# Side-chain replacements in a nanobody against a bacterial addiction module toxin

The starting design was a 126-residue nanobody with no reliably modelled position on its target, a bacterial addiction module toxin. All structures and binding outcomes described here were computed, not measured.

Target sequence: MWEVLESRLCKRQLKRAPKEVVKQYEAWKEVVQASGPRALRLIPGYRDHALKGEWKGARSSYLTKKWRVLYVVEGDRFEVLVLEVNPHDY

Starting nanobody: EVQLVESGGGLVQPGGSLRLSCAASGRTSSINAMAWYRQAPGKGRELVAGIRNPRNIKYADSVKGRFTISRDNAKNTLYLQMNSLRPEDTAVYYCAASDVYGGGDWIFVEKLIDYWGQGTLVTVSS

Co-folded model of the target and the binder:
Amino acid sequence: MWEVLESRLCKRQLKRAPKEVVKQYEAWKEVVQASGPRALRLIPGYRDHALKGEWKGARSSYLTKKWRVLYVVEGDRFEVLVLEVNPHDY
Amino acid sequence: EVQLVESGGGLVQPGGSLRLSCAASGRTSSINAMAWYRQAPGKGRELVAGIRNPRNIKYADSVKGRFTISRDNAKNTLYLQMNSLRPEDTAVYYCAASDVYGGGDWIFVEKLIDYWGQGTLVTVSS
């Protein structure tokens, strides 16, 4: 069973996020906890992908058109650390 | 709760050297990584150097070869040896620490930093 851990930053962001975003985030967490982070890649709506640059080593999933989850995977410990839940402004 | 206190800033001539220290106190066992950031007048704060352990160190391109970061976990102290200083290095230098788990490059992203010192001024001038 996978564990989802949350950074201090993402906890603050979730407190200020719209209710719809929080609901989608909870659904996202359930997928990770039940099936592991690789299952996110199989759900097209998440558009799950690896990040580059200063975020290298982290991944992103979309929760809504604007909001995304940034996370890292520690496979040896069966842990996912959520770094951010924030709007992605272009 | 972690407290960070910097020391070692001051006025120095171009080409000179300074050594910054940062003493950490409180719940220091939770600290995963430490870093030095700097902020020049009118500019944003930028990473200077970060360290998790001796095999996981990152330097800004502008300071590579001139600055050396080190960490003494037994003393809970972070150091920055600054050599060949230039006027462009003038800034307030901040000690930073994070308890964010992991060892990837993302551990030094500024908005993931959990604890900040109050800063120490370094002025490099003729």

Residues are numbered sequentially along each chain, not by an antibody scheme. Each round altered the nanobody's third complementarity-determining loop (CDR3) in the working design, meaning the best design up to that point.

## Round 1

Tryptophan 106 was changed to phenylalanine and valine 109 to asparagine; neither original residue had assignable contacts. Predicted binding deteriorated versus the working design. The variant, with a smaller ring and an added polar group, could not be placed reliably either.

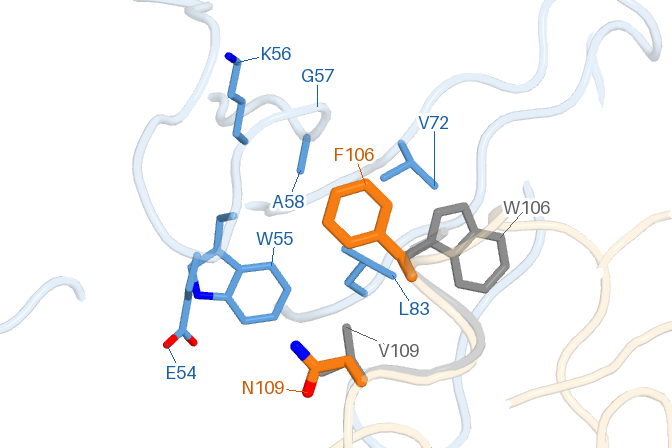
Tryptophan 106 to phenylalanine and valine 109 to asparagine (old side chains gray, new orange), with target Glu54, Trp55 and Val72 (blue) and the old binder overlaid on the new pose. Dashes in these pictures mark polar contacts in a single prediction; only those that persist from model to model count as bonds in the text.

## Round 2

Tryptophan 106 was changed to glycine and tyrosine 115 to glutamine, removing two aromatic side chains whose partners were unknown. According to the prediction, this variant bound worse than the working design. Its placement stayed uncertain, so lost aromatic surface was only a possible cause.

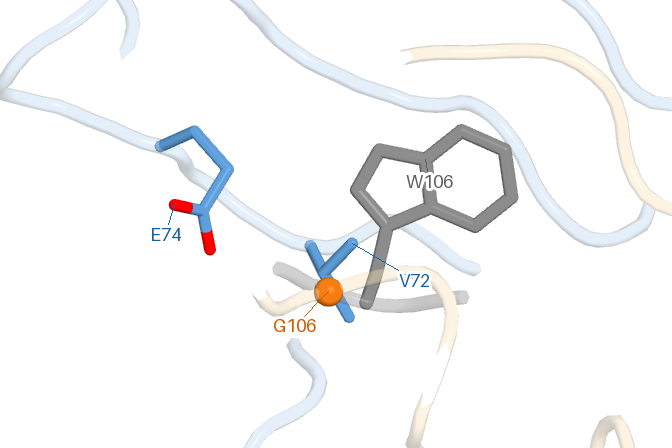
Tryptophan 106 to glycine, with target Val72 and Glu74 and the old binder overlaid on the new pose.

## Round 3

Aspartate 105 was changed to lysine, reversing a charge, and leucine 112 to isoleucine, moving a branch point. The modelled interface was likely poorer than that of the working design. No dependable contacts, before or after, explained the difference.

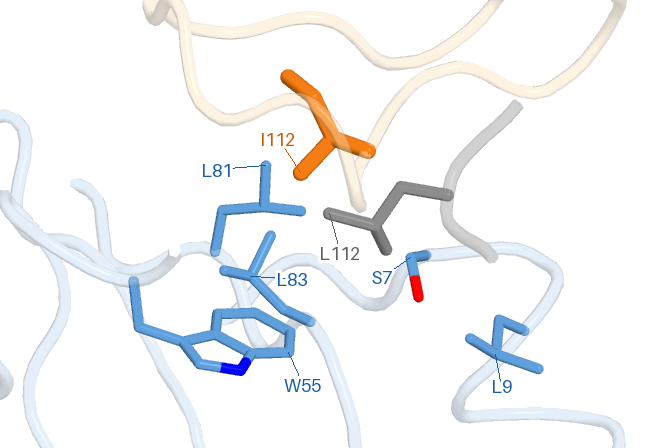
Leucine 112 to isoleucine, with target Leu9, Trp55 and Leu83.

## Round 4

Tyrosine 101 was changed to asparagine and leucine 112 to valine, shortening two side chains with undefined contacts. The variant was dropped for weaker predicted binding. It had no settled position, and neither replacement could be singled out.

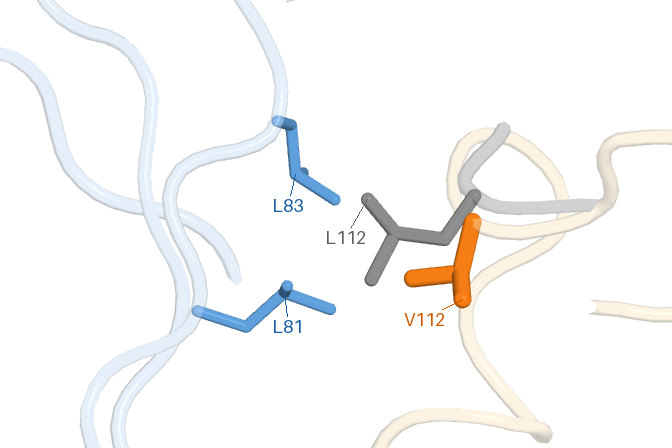
Leucine 112 to valine, with target Leu81 and Leu83 and the old binder overlaid on the new pose.

## Round 5

Tryptophan 106 was changed to histidine and tyrosine 115 to threonine. Computed binding fell below that of the working design. Contacts remained unresolved, although the result echoed round 2, suggesting that at least one position benefited from a large aromatic group.

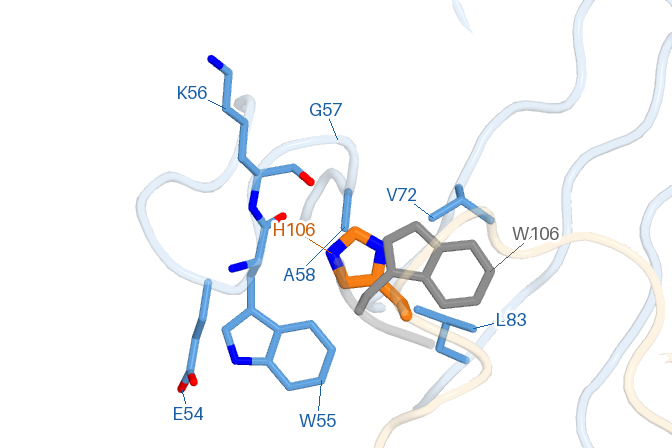
Tryptophan 106 to histidine, with target Trp55, Val72 and Leu83.

## Round 6

Tyrosine 101, whose partners were undetermined, was changed to glycine. The prediction had this variant binding less well than the working design, again without a clear placement. Losing the side chain or loosening the backbone may have been responsible.

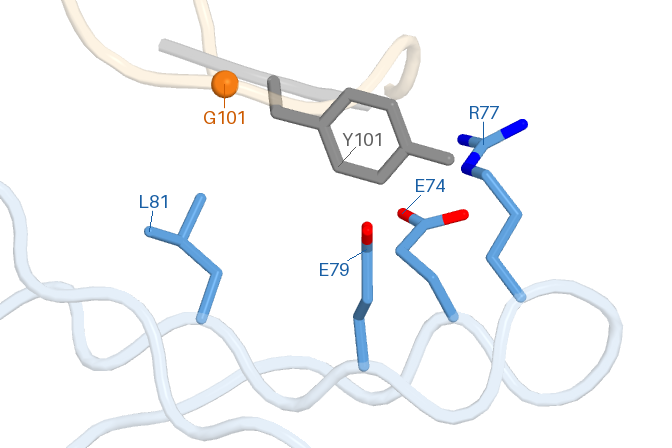
Tyrosine 101 to glycine, with target Glu74, Arg77 and Glu79.

## Round 7

Valine 109 was changed to asparagine and leucine 112 to threonine, making two hydrophobic positions polar. The interface was expected to be worse than the working design's. Reduced nonpolar surface was a plausible cause, but neither model supplied trustworthy contacts.

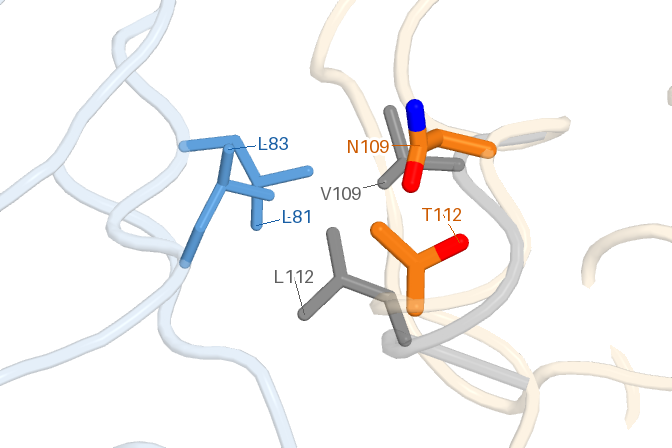
Leucine 112 to threonine and valine 109 to asparagine, with target Leu81 and Leu83 and the old binder overlaid on the new pose.

## Round 8

Leucine 112 was changed to glutamine and aspartate 114 to lysine, neither having established partners. The variant was set aside, as it was predicted to bind worse. Its orientation was uncertain, and the added polarity could not be separated from the charge reversal.

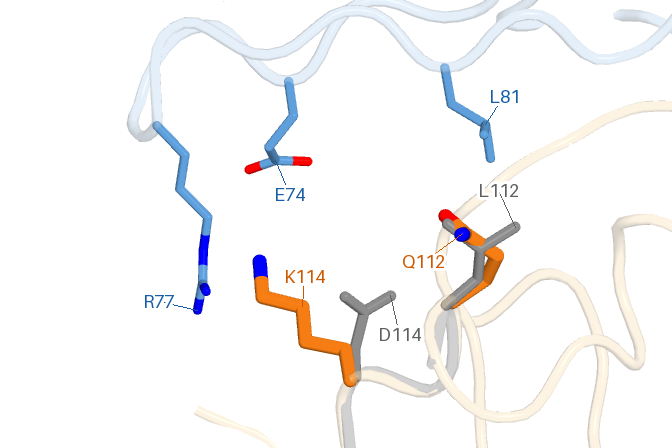
Leucine 112 to glutamine and aspartate 114 to lysine, with target Glu74, Arg77 and Leu81 and the old binder overlaid on the new pose.

## Round 9

Lysine 111 was changed to glycine, removing a long, positively charged side chain. Predicted binding declined, leaving the starting sequence as the working design. Neither structure was certain enough to show why.

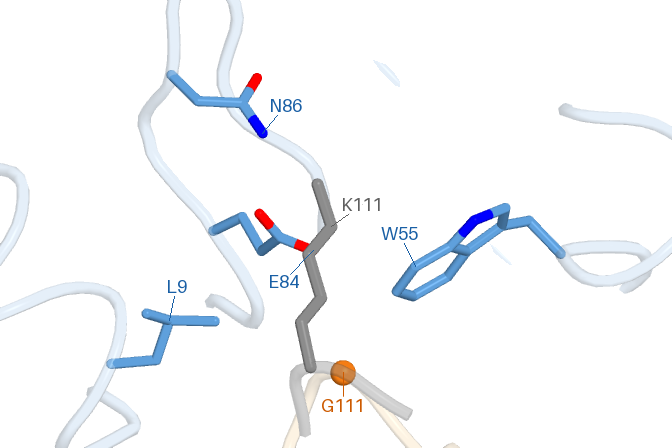
Lysine 111 to glycine, with target Leu9, Trp55 and Glu84.

## Round 10

Tyrosine 101, still without defined contacts, was changed to arginine. According to the prediction, this variant bound better, and it became the working design.

The nanobody now took a well-defined position, with Arg101 forming a salt bridge to Glu79 on a target strand. That pairing probably helped anchor the loop, despite the nearby positive charge of target Arg77.

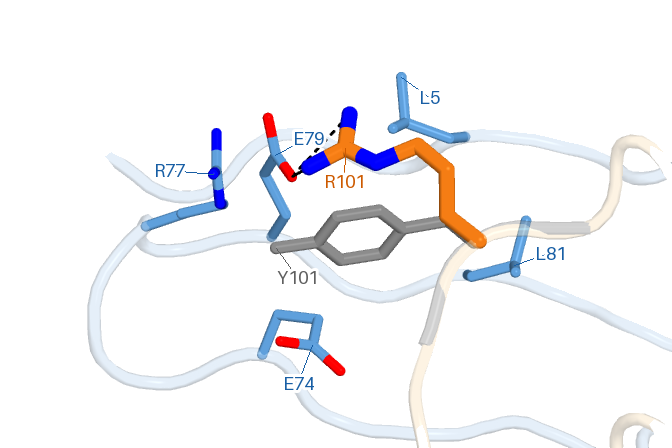
Tyrosine 101 to arginine, with target Glu74, Arg77 and Glu79.

## Round 11

Valine 109, which rested against Glu54 and Trp55 in a target loop, was changed to asparagine. The modelled interface was likely far worse than that of the working design. The defined placement was lost, perhaps because a polar amide was poorly suited to covering a tryptophan ring.

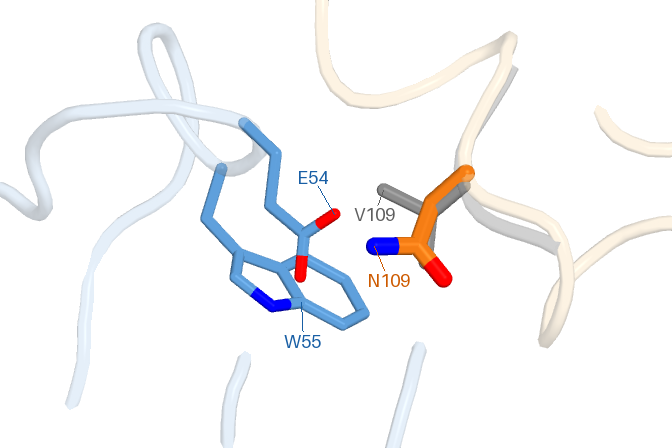
Valine 109 to asparagine, with target Glu54 and Trp55 and the variant overlaid on the earlier pose.

## Round 12

Valine 109, still against target Glu54 and Trp55, was changed to arginine. The variant was dropped, with far weaker predicted binding and no reliable position. Although arginine could in principle have paired with the glutamate, this spot appeared to favor nonpolar packing.

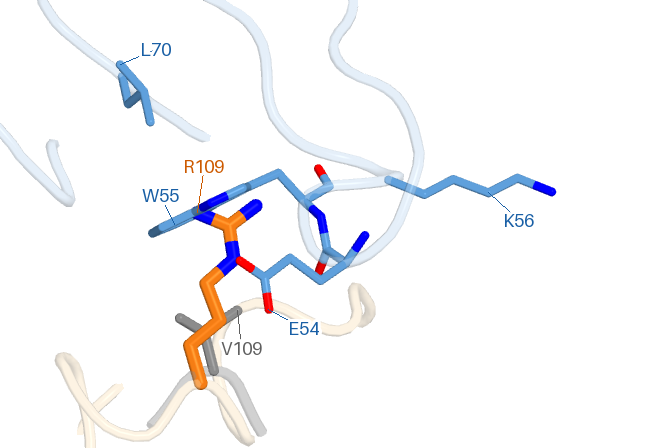
Valine 109 to arginine, with target Glu54, Trp55 and Lys56 and the variant overlaid on the earlier pose.

## Round 13

Glycine 103 was changed to serine and valine 109 to isoleucine. The glycine had no consistent target contact, while the valine lay against target Glu54 and Trp55. Predicted binding improved over the working design, and both replacements were carried forward.

Ile109 kept the same partners, Ser103 made no lasting contact, and binder Tyr115 gained packing against target Arg8. A slightly larger hydrophobic group at 109 was a plausible contributor, consistent with rounds 11 and 12, but an indirect effect of the serine could not be excluded.

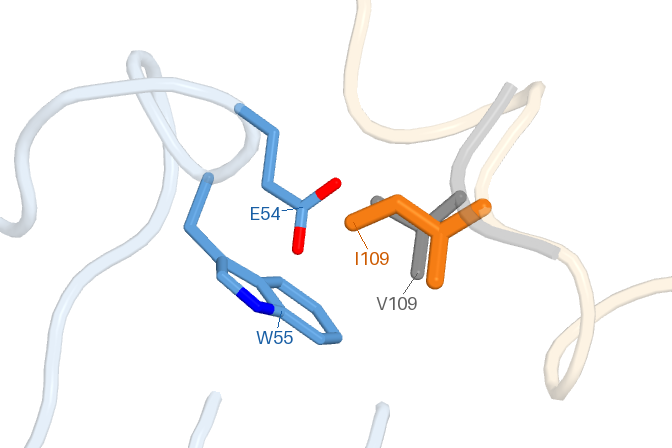
Valine 109 to isoleucine, with target Glu54 and Trp55.

## Round 14

Tyrosine 115 was changed to tryptophan. The tyrosine had lain against Arg8 in a target helix and formed a hydrogen bond to it. By the prediction, the variant bound worse than the working design. Trp115 only grazed the arginine, suggesting that the larger ring fitted this spot poorly.

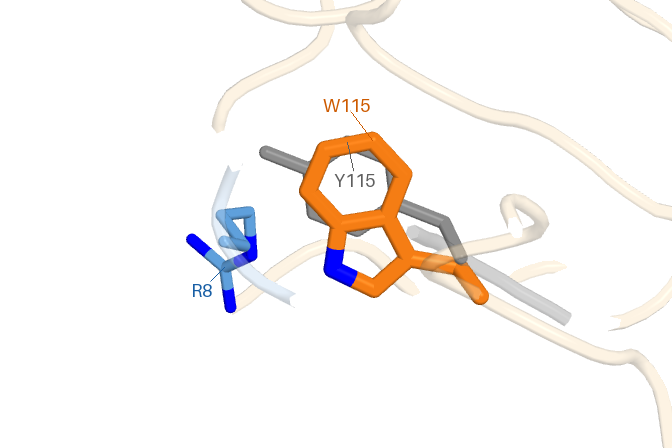
Tyrosine 115 to tryptophan, with target Arg8.

## Round 15

Arginine 101, paired with target Glu79 and close to target Arg77, was changed to proline. The interface was expected to be much poorer than the working design's. The nanobody could no longer be placed with confidence. Proline could not form the salt bridge, and its restricted backbone may also have distorted the loop.

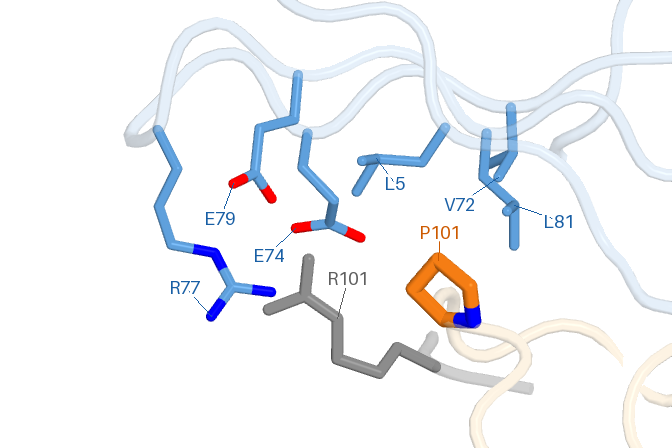
Arginine 101 to proline, with target Glu74, Arg77 and Glu79.

## Round 16

Valine 100 was changed to leucine and tyrosine 115 to phenylalanine. The valine had only brushed target Ser7, Leu81 and Leu83, while the tyrosine had both packing and a hydrogen bond with target Arg8. The variant was kept as the new working design, with far stronger predicted binding.

Leu100 settled against target Ser7 and Leu81, whereas Phe115 lost the hydrogen bond and retained only marginal contact with Arg8. The leucine's longer reach therefore seemed the likelier source of the gain, although neither replacement was tested alone.

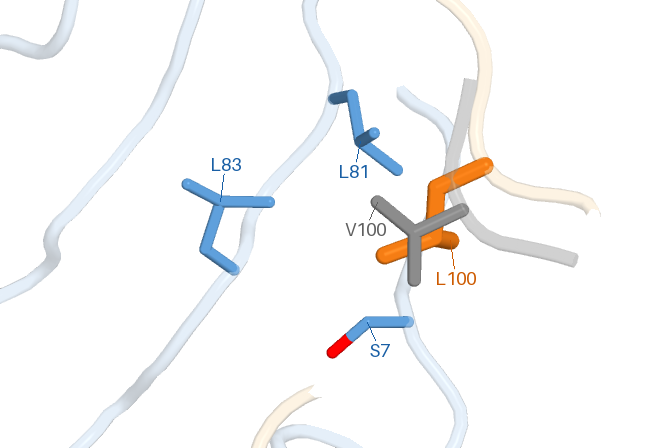
Valine 100 to leucine, with target Ser7, Leu81 and Leu83.

## Round 17

Leucine 100 was changed to phenylalanine and aspartate 114 to glycine. The leucine had contacted target Ser7 and Leu81, and the aspartate had lain against target Arg8 in a salt bridge. Predicted binding deteriorated sharply versus the working design.

Phe100 spread across target Leu5, Glu6, Ser7, Leu81 and Leu83, but Gly114 scarcely reached Arg8. Binder Arg101 gained packing against target Leu5 and Glu79, while binder Trp106 gained target Leu81 and lost Trp55. The missing salt bridge, a loop displaced by the larger ring, or both may have outweighed the added contacts.

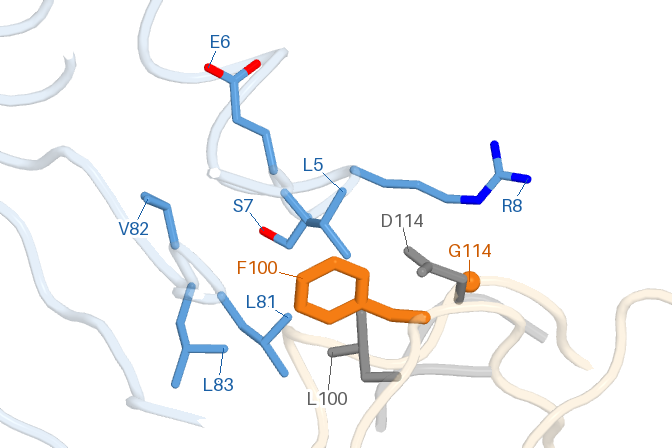
Leucine 100 to phenylalanine and aspartate 114 to glycine, with target Leu5, Ser7, Arg8, Leu81 and Leu83.

## Round 18

Arginine 101 was changed to tyrosine and aspartate 114 to glutamate. The original residues had formed salt bridges with target Glu79 and Arg8, respectively. According to the prediction, the variant bound worse than the working design.

Tyr101 lay against target Leu5 and Glu74 and hydrogen-bonded to Glu79. Glu114 still touched target Arg8, but its salt bridge moved to Arg12. Losing the charge pair at 101 was a plausible cause, in line with round 10, though the shift at 114 may have contributed.

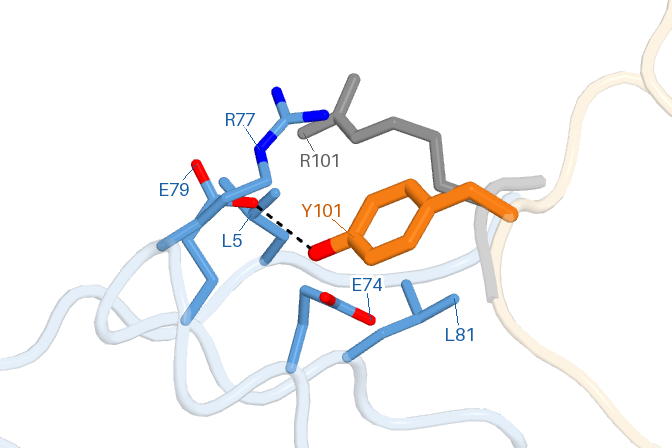
Arginine 101 to tyrosine, with target Leu5, Glu74 and Glu79.

## The best design and what the target favored

The round 16 design ranked best overall, with far better predicted binding than the start. It carried valine 100 to leucine, tyrosine 101 to arginine, glycine 103 to serine, valine 109 to isoleucine and tyrosine 115 to phenylalanine.

Final nanobody: EVQLVESGGGLVQPGGSLRLSCAASGRTSSINAMAWYRQAPGKGRELVAGIRNPRNIKYADSVKGRFTISRDNAKNTLYLQMNSLRPEDTAVYYCAASDLRGSGDWIFIEKLIDFWGQGTLVTVSS

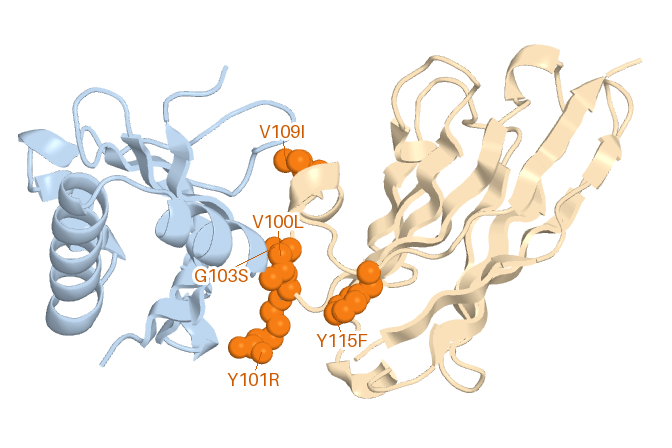
The final complex, with the target pale blue, the binder pale orange and side chains that differ from the start as orange spheres.

The predictions favored a CDR3 that combined hydrophobic packing with complementary charges. In the confidently modelled final interface, binder Trp106, Ile109, Lys111 and Leu112 gathered around target Trp55. Trp106 also covered target Val72 and Leu83, Leu112 met target Leu9 and Leu83, and Leu100 reached target Ser7 and Leu81. This surface appeared to suit a large aromatic residue at 106 and aliphatic residues at 100, 109 and 112.

The favored charges were positive at binder positions 101 and 111, opposite target Glu79 and Glu84, and negative at 99 and 114, where both aspartates paired with target Arg8. A hydrogen bond from position 115 was not required.

The predictions argued against asparagine or arginine at 109, glycine or proline at 101, glycine at 111 and tryptophan at 115. With less certainty, because the replacements came in pairs, they also disfavored shrinking Trp106, replacing Leu112 or Asp114, and enlarging Leu100 to phenylalanine.